# Fitting a minibinder to a staphylococcal helix-turn-helix protein

A phenylalanine sits on one helix of the target, with a second phenylalanine and a leucine about a turn further along. The target is a helix-turn-helix domain-containing protein from Staphylococcus chromogenes, and its partner here is a helical minibinder of 70 residues.

Target sequence: MKLIPNKKEIRKAMIDLDLSYQGLADEVGLSRAYLSRILNDQVPESVAYNVTQALGGGITKYFKAEYTSEEVELFKEFLKSGQKKLKAN

Starting binder: MVEYFARLVEELIEAGDYERLAEELLIYHRIFEARVRKGLASEREAERMGEVFERAFRALEEEEEEEEEQ

Here is the predicted structure of the unmutated complex.
Amino acid sequence: MKLIPNKKEIRKAMIDLDLSYQGLADEVGLSRAYLSRILNDQVPESVAYNVTQALGGGITKYFKAEYTSEEVELFKEFLKSGQKKLKAN
Amino acid sequence: MVEYFARLVEELIEAGDYERLAEELLIYHRIFEARVRKGLASEREAERMGEVFERAFRALEEEEEEEEEQ
Repeated sequence: MKLIPNKKEIRKAMIDLDLSYQGLADEVGLSRAYLSRILNDQVPESVAYNVTQALGGGITKYFKAEYTSEEVELFKEFLKSGQKKLKAN
Repeated sequence: MVEYFARLVEELIEAGDYERLAEELLIYHRIFEARVRKGLASEREAERMGEVFERAFRALEEEEEEEEEQ
């Protein structure tokens, strides 16, 4: 799974919070240079989580996931397994 | 984050954007599963996310059934 940043949405949230790229990097525990590089390509899952926590909202507001059909099918099967375990109510 | 995701699921169902709903589920499930595996999620957070996943999954199943009938 690749997490592709939606730079427009990220920038809008940063402006609303008066947050610079340096400020965002500080929040997520990265250098500004590293953060800038990955925001132009793809982002590790932990970074996407931390960026979203810093900006507020949901992960998919700021990142688009690209995954194979195989990954989609594995996800559906996993949820079916988990749903059976939670069926008690 | 959990409550935001719960609201997002409702909004996507109401909008009928089931492709987007499936994408949201895949991302949140993968990320949250990794957090649970690492012991970074509380039992309460895991239970709440499971409830939200079940609701979204059920909506996707209902949408899939309607497509097959057409």

Every structure and every effect on binding below is a computed estimate, plausible but never measured. Each design adds mutations to the current lead, meaning the best binder so far.

## The binder's middle helix and its surroundings

The starting binder has no reliable placement on the target, so its Ala22 and Glu33 have no contacts to describe. What impact does A22Y+E33S have on binding?

Predicted binding strengthens, and this becomes the current lead. Tyr22 rests against the target's Phe75 and Leu79, while Ser33 just grazes its Leu86. A ring covering that hydrophobic patch may help settle the binder, though removing the charge at 33 could also contribute.

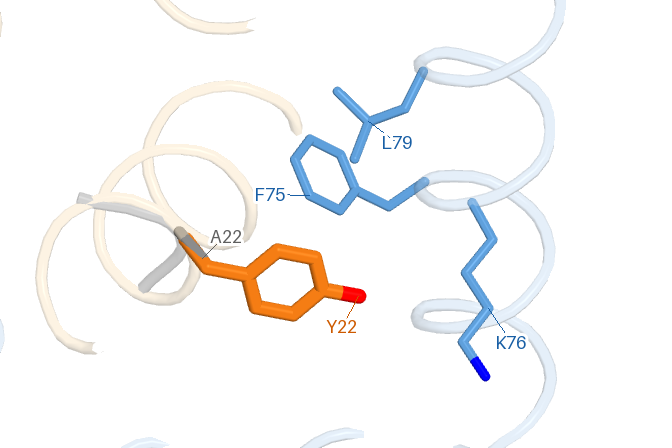
A22Y near target Phe75 and Leu79, with the old binder laid onto the new pose, the old side chain gray, the new one orange and target residues blue. Dashes in these pictures mark polar contacts in a single prediction; some don't hold up in repeat predictions, and the text doesn't count them.

In the binder's second helix, Glu23 meets target Thr60 and Leu25 meets target Phe75. In the third, Ala46 lies against target Lys87 and Gly50 has no steady partner. Does E23F+L25F+A46W+G50Y leave binding unchanged?

No, predicted binding goes down, and the lead stands. The binder loses its well-defined position. Four new aromatic side chains may crowd the interface or disturb the binder's own fold.

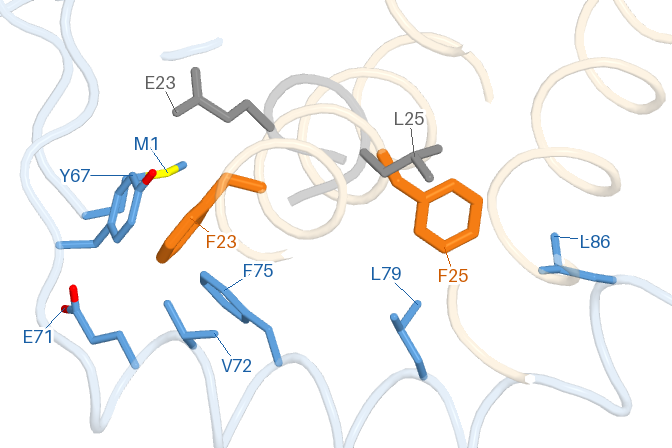
E23F and L25F, with target residues including Tyr67, Val72, Phe75 and Leu79.

The binder's Val2 brushes target Tyr49, and Arg20 hydrogen-bonds to target Thr60. Its Glu24 sits against target Gly58 and Thr60, bonding to the Ile59 and Thr60 backbone and the Thr60 side chain. Does V2L+R20T+E24W outperform the current lead?

No, it is predicted to underperform and is set aside. No dependable pose remains. A likely cause is that tryptophan cannot accept hydrogen bonds as the Glu24 carboxylate does, although the other mutations may share the blame.

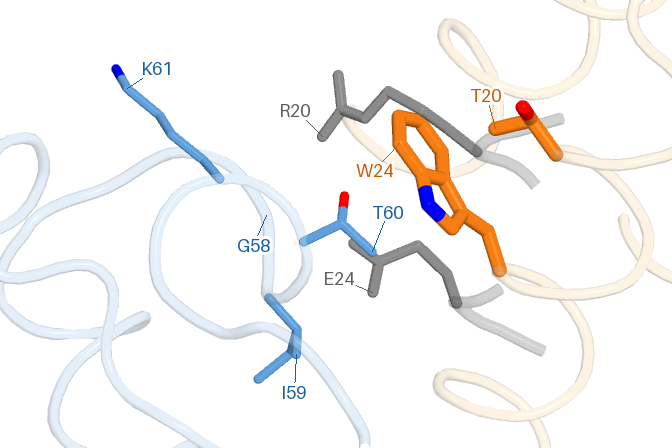
E24W and R20T beside target Gly58, Ile59, Thr60 and Lys61.

## Around the target's Tyr67 and Phe75

The binder's Leu26 nestles among target Tyr67, Val72 and Phe75. How does L26Q look for binding?

Unremarkable: modelled binding is about the same, and the lead stays. Gln26 keeps both aromatic neighbours but loses Val72, which suggests that this spot tolerates a polar side chain of similar size.

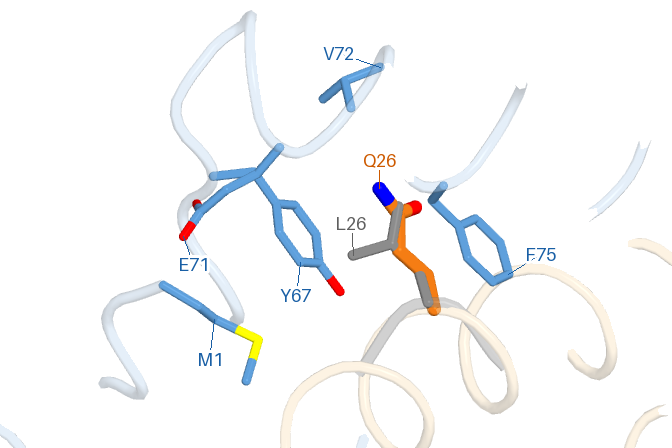
L26Q among target Tyr67, Glu71, Val72 and Phe75.

The binder's Tyr22 covers target Phe75 and Leu79, Val36 skims target Lys87, and Glu43 makes no lasting contact. Does Y22E+V36L+E43A compromise recognition of the target?

No, predicted recognition is essentially unaffected, and the mutations are not carried forward. Glu22 retains only Leu79, while Leu36 and Ala43 have no steady partners. The pose shifts: the binder's Met1 gains target Thr52, Gln53 and Ile59, as some contacts with target Gly58 and Thr60 disappear. Gains may offset losses, and the ring at 22 appears dispensable in this setting.

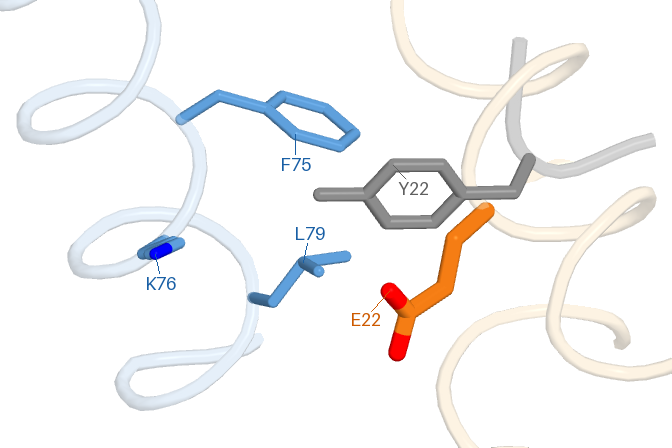
Y22E next to target Phe75, Lys76 and Leu79.

The binder's Leu26 still meets target Tyr67, Val72 and Phe75, Ser33 grazes target Leu86, and Glu67 has no stable contact. Would you keep L26Q+S33R+E67R or drop it?

Keep it, since computed binding improves. Gln26 again lies against the two rings, Arg33 lightly touches target Leu74, Leu86, Lys87 and Asn89, and Arg67 finds no partner. Because L26Q alone is neutral, the gain probably involves the arginines, perhaps by tempering the binder's strong negative charge.

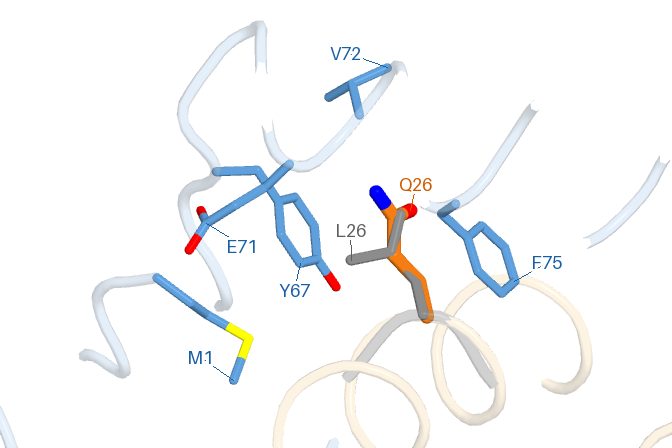
L26Q with target Met1, Tyr67, Glu71, Val72 and Phe75.

The binder's Arg30 lies against the target's Met1 and Glu71 and forms salt bridges with its Glu45 and Glu71. What does R30H do to binding strength?

Predicted strength increases, and His30 joins the lead. It fits against target Met1, Tyr67 and Glu71 and hydrogen-bonds to the Glu71 backbone. Elsewhere, binder Phe57 gains target Gly82, while a bond to target Thr52 and a contact with target Lys84 are lost. A compact polar ring may suit this recess better than flexible arginine, whose salt bridges must compete with water.

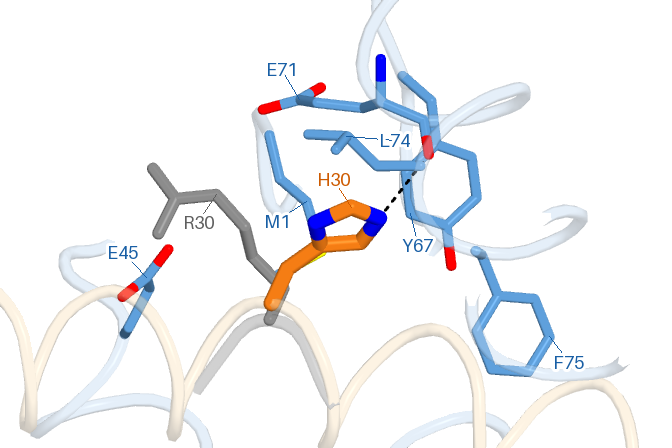
R30H amid target Met1, Glu45, Tyr67 and Glu71.

## The target's glycine loop and nearby packing

The binder's Glu24 lies along target Gly58, Ile59 and Thr60, hydrogen-bonding to the backbone of the last two and to the Thr60 hydroxyl. Is binding unchanged by E24V?

No, it is predicted to fall, so Glu24 stays. Val24 only brushes Thr60. Binder Tyr4 gains a bond to the Gly58 backbone, but binder Phe57 leaves target Gly82. The carboxylate probably caps the start of a target helix, where backbone NH groups need acceptors, and valine offers none.

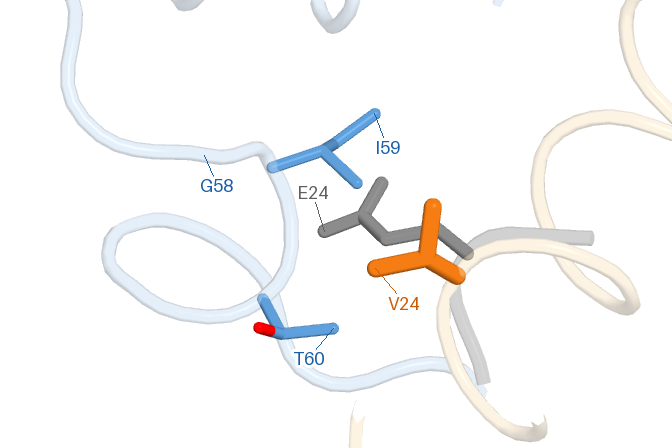
E24V facing target Gly58, Ile59 and Thr60.

In the binder's first helix, Tyr4 rests on target Thr52 and Gln53 and bonds to the target's Gly57 backbone. Binder Leu25 meets target Phe75, Ala46 skims target Leu86, and Glu54 meets target Gln83. Is it fair to say that Y4I+L25A+A46M+E54T beats the current lead?

No, modelled binding is weaker, and the lead holds. Ile4 keeps only Gln53, Ala25 still reaches Phe75, Met46 has no steady contact, and Thr54 meets Leu86. Binder Phe57 trades target Gly82 for Phe75. Losing the tyrosine's hydrogen bond and the leucine's bulk could each be costly.

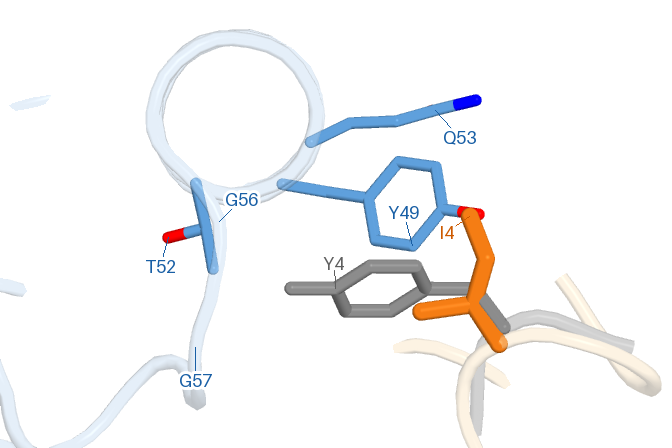
Y4I near target Tyr49, Thr52, Gln53 and Gly57.

The binder's Leu25 touches target Phe75, Ile27 fits among target Met1, Ile59 and Ala65, and Phe53 leans on target Phe78 and Leu86. How does L25G+I27L+F53M look?

Poor: predicted binding deteriorates, and the design is dropped. Gly25 scarcely reaches Phe75, and Met53 holds no contact. Leu27 meets target Ile59 and Thr60, with its backbone bonding to target Tyr67, and the binder's Met1 and Tyr4 rearrange. Thinner cover over the target's phenylalanines is a plausible cause, as is glycine's tendency to loosen a helix.

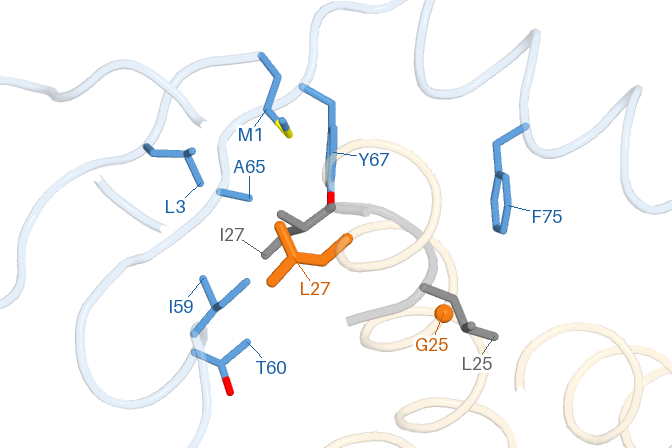
I27L and L25G with target Met1, Ile59, Ala65, Tyr67 and Phe75.

## Along the target's Phe78 helix

The binder's His29 sits against target Phe75 and Phe78, and its Phe57 against target Phe78, Leu79 and Gly82. Does H29F+F57R compromise recognition?

No, recognition is predicted to improve, and both mutations enter the lead. Phe29 keeps both rings and adds target Leu74. Arg57 preserves the old packing and adds a hydrogen bond to the Leu79 backbone. Either may help: phenylalanine suits a greasy patch, and arginine offers a nonpolar stem with a tip that can reach carbonyls near a helix end.

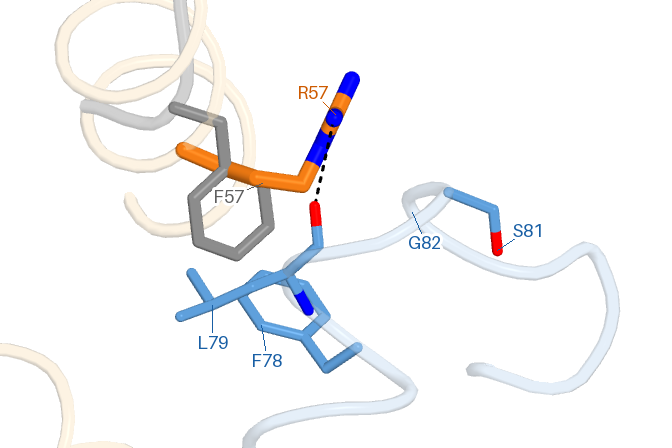
F57R beside target Phe78, Leu79, Ser81 and Gly82.

The binder's Met1 touches target Tyr49, and Phe29 covers target Leu74, Phe75 and Phe78. Its His30 meets target Met1, Tyr67 and Glu71, bonding to the Glu71 backbone. Should M1F+F29E+H30F be kept or dropped?

Drop it, as computed binding suffers badly. Phe1 packs against Tyr49 and bonds to it through the backbone, and binder Tyr4 gains a bond to target Thr52. However, Glu29 loses Leu74, and Phe30 loses Tyr67 and the Glu71 bond. Pressing a charge against aromatic rings while removing a neighbouring hydrogen bond probably outweighs the gains.

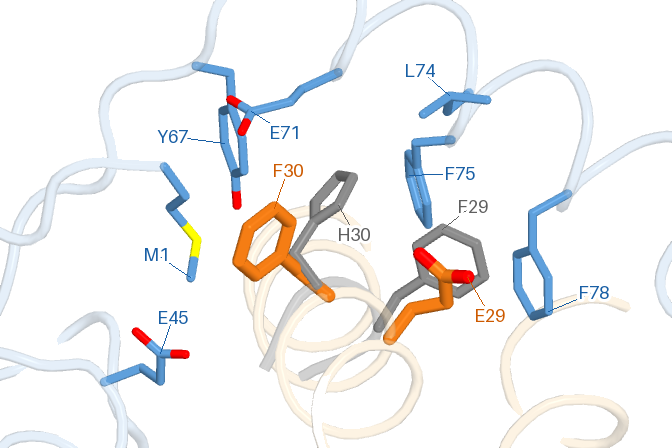
H30F and F29E with target Tyr67, Glu71, Leu74, Phe75 and Phe78.

## The rim and centre of the interface

The binder's Arg20 now only grazes target Gly58 and Thr60. What is the impact of R20E?

Predicted binding is about the same, so the lead is unchanged. Glu20 brushes Thr60 and binder Glu24 gains packing with target Ile59, while binder Tyr4 and Arg57 lose some contacts. Tolerance of a charge reversal suggests that position 20 is peripheral.

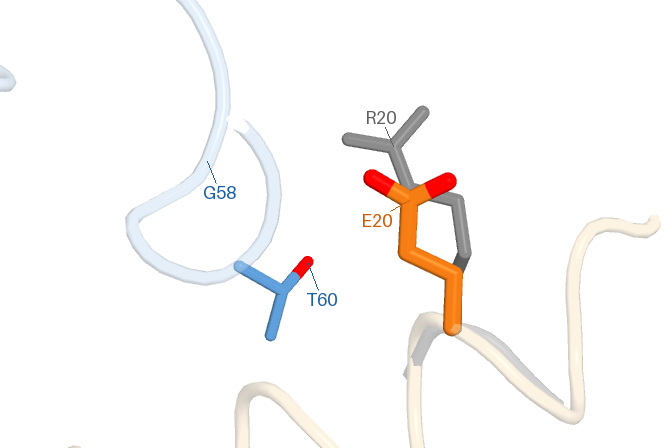
R20E near target Gly58 and Thr60.

The binder's Ile31 meets target Glu45, Glu54 skims target Gly82, and Glu61 and Glu69 have no steady partners. Does I31L+E54Q+E61L+E69S leave binding as it is?

No, predicted binding goes up, making this the current lead. Leu31 reaches target Met1 as well as Glu45, and Gln54 bonds to the backbone of target Gly82 and Gln83. Leu61 grazes target Leu79, Ser69 remains unengaged, and binder Arg57 gains a bond to the target's Phe78 backbone. Added packing, new hydrogen bonds and reduced negative charge may all contribute.

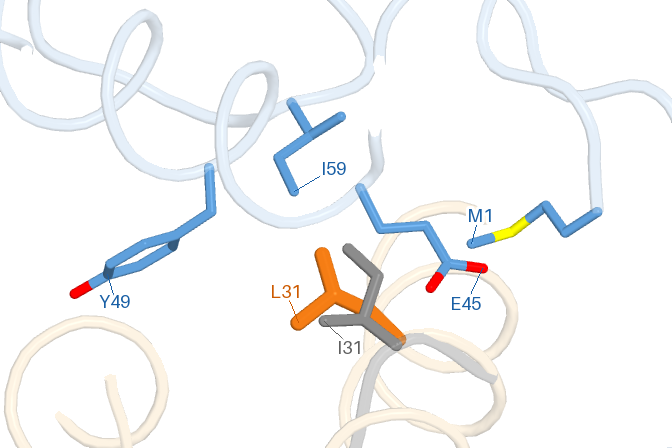
I31L among target Met1, Glu45, Tyr49 and Ile59.

The binder's Ile27 is tucked against target Met1, Ile59 and Ala65. Does I27T outperform the current lead?

No, it is expected to bind less well, and isoleucine stays. Thr27 keeps Met1 and Ile59 and hydrogen-bonds to target Tyr67, but loses Ala65. Elsewhere, contacts grow at target Thr52 and Ile59 and thin out at target Tyr49. The new polar bonds apparently fail to repay the loss of hydrophobic filling.

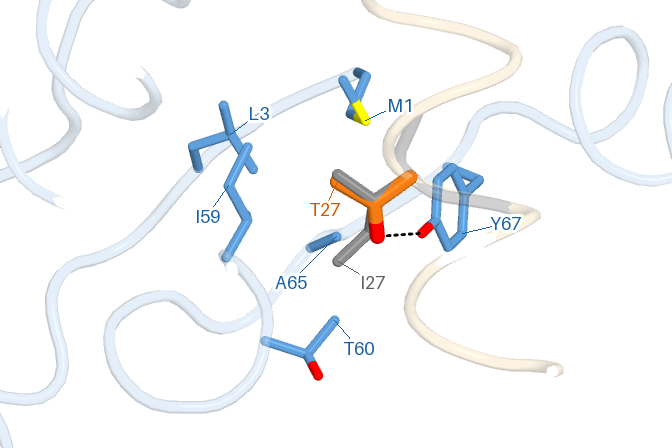
I27T surrounded by target Met1, Ile59, Ala65 and Tyr67.

The binder's Arg20 lightly touches target Gly58 and Thr60, while its Arg35, Ala46 and Glu47 have no consistent contacts. How does R20E+R35E+A46V+E47R look for binding?

Promising: modelled binding improves, and all four are adopted. Glu20 grazes Thr60, the other three still lack partners, and binder Glu24 gains packing with target Ile59. The contacts do little to explain the result. R20E alone is neutral in an earlier lead, so effects within the binder's own helices are one possibility.

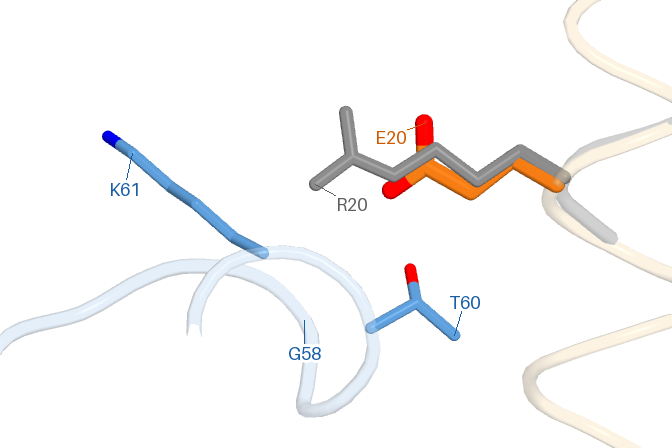
R20E alongside target Gly58, Thr60 and Lys61.

The binder's Glu23 brushes target Thr60 and Tyr67, Gln26 meets target Tyr67 and Phe75, and Ile27 contacts target Met1, Ile59 and Ala65. Its Arg57 lies on target Phe78, Leu79 and Gly82, bonding to the backbone of the first two. Does E23R+Q26R+I27K+R57Q compromise recognition?

Yes, predicted recognition is severely compromised, and the design is discarded. The binder can no longer be placed with confidence. Lysine in the hydrophobic spot at 27 is a likely culprit, though clustered positive charges and the shorter side chain at 57 may add to the damage.

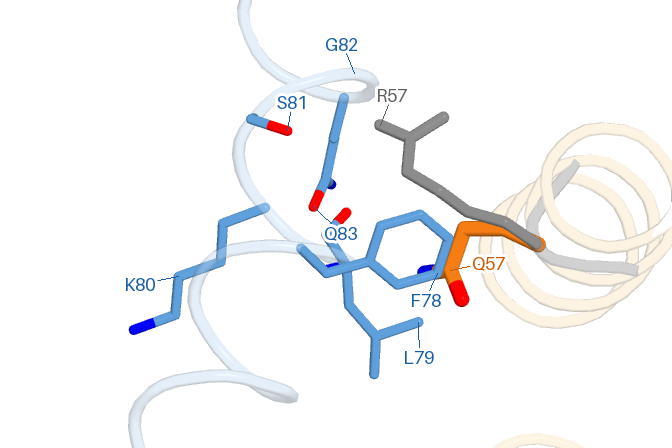
R57Q near target Phe78, Leu79 and Gly82, with the variant laid onto the earlier design's pose.

## The whole interface

The best design overall is the lead that takes in R20E+R35E+A46V+E47R. It is predicted to bind far better than the starting binder, with a confidently modelled interface.

Its sequence: MVEYFARLVEELIEAGDYEELYEELQIYFHLFRAEVRKGLASEREVRRMGEVFQRARRALLEEEEERESQ

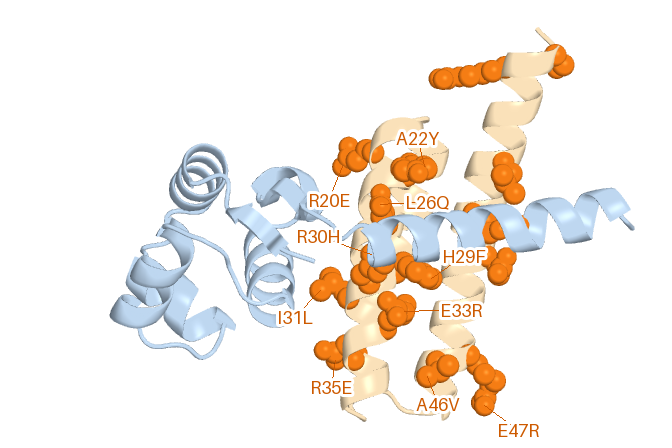
The final complex, with the target pale blue, the binder pale orange and side chains that differ from the start as orange spheres.

What does this target want from a binder?

The predictions favor a central helix that combines hydrophobic packing with hydrogen bonds to the target's backbone. Single mutations give the clearest evidence at three binder positions. Glu24 supplies an acceptor for target Ile59 and Thr60, Ile27 provides nonpolar bulk against target Met1, Ile59 and Ala65, and His30 sets a small polar ring beside target Tyr67 and Glu71.

Combined mutations suggest, less directly, covering the target's Leu74, Phe75 and Phe78 with hydrophobic side chains such as binder Leu25, Phe29 and Phe53. They also favor hydrogen-bond donors on the flanks, with binder Tyr4 reaching the backbone of target Gly57 and Arg57 that of target Phe78 and Leu79. Binder Tyr28 and Leu31 complete the packing around target Tyr49, while positions 20, 22 and 26 appear more forgiving.

The predictions disfavor replacing the carboxylate at 24 with a hydrophobic group or making position 27 polar. Designs that put a charge at 29, shrink Leu25 or add several bulky rings at once also fare worse, though those effects are not isolated.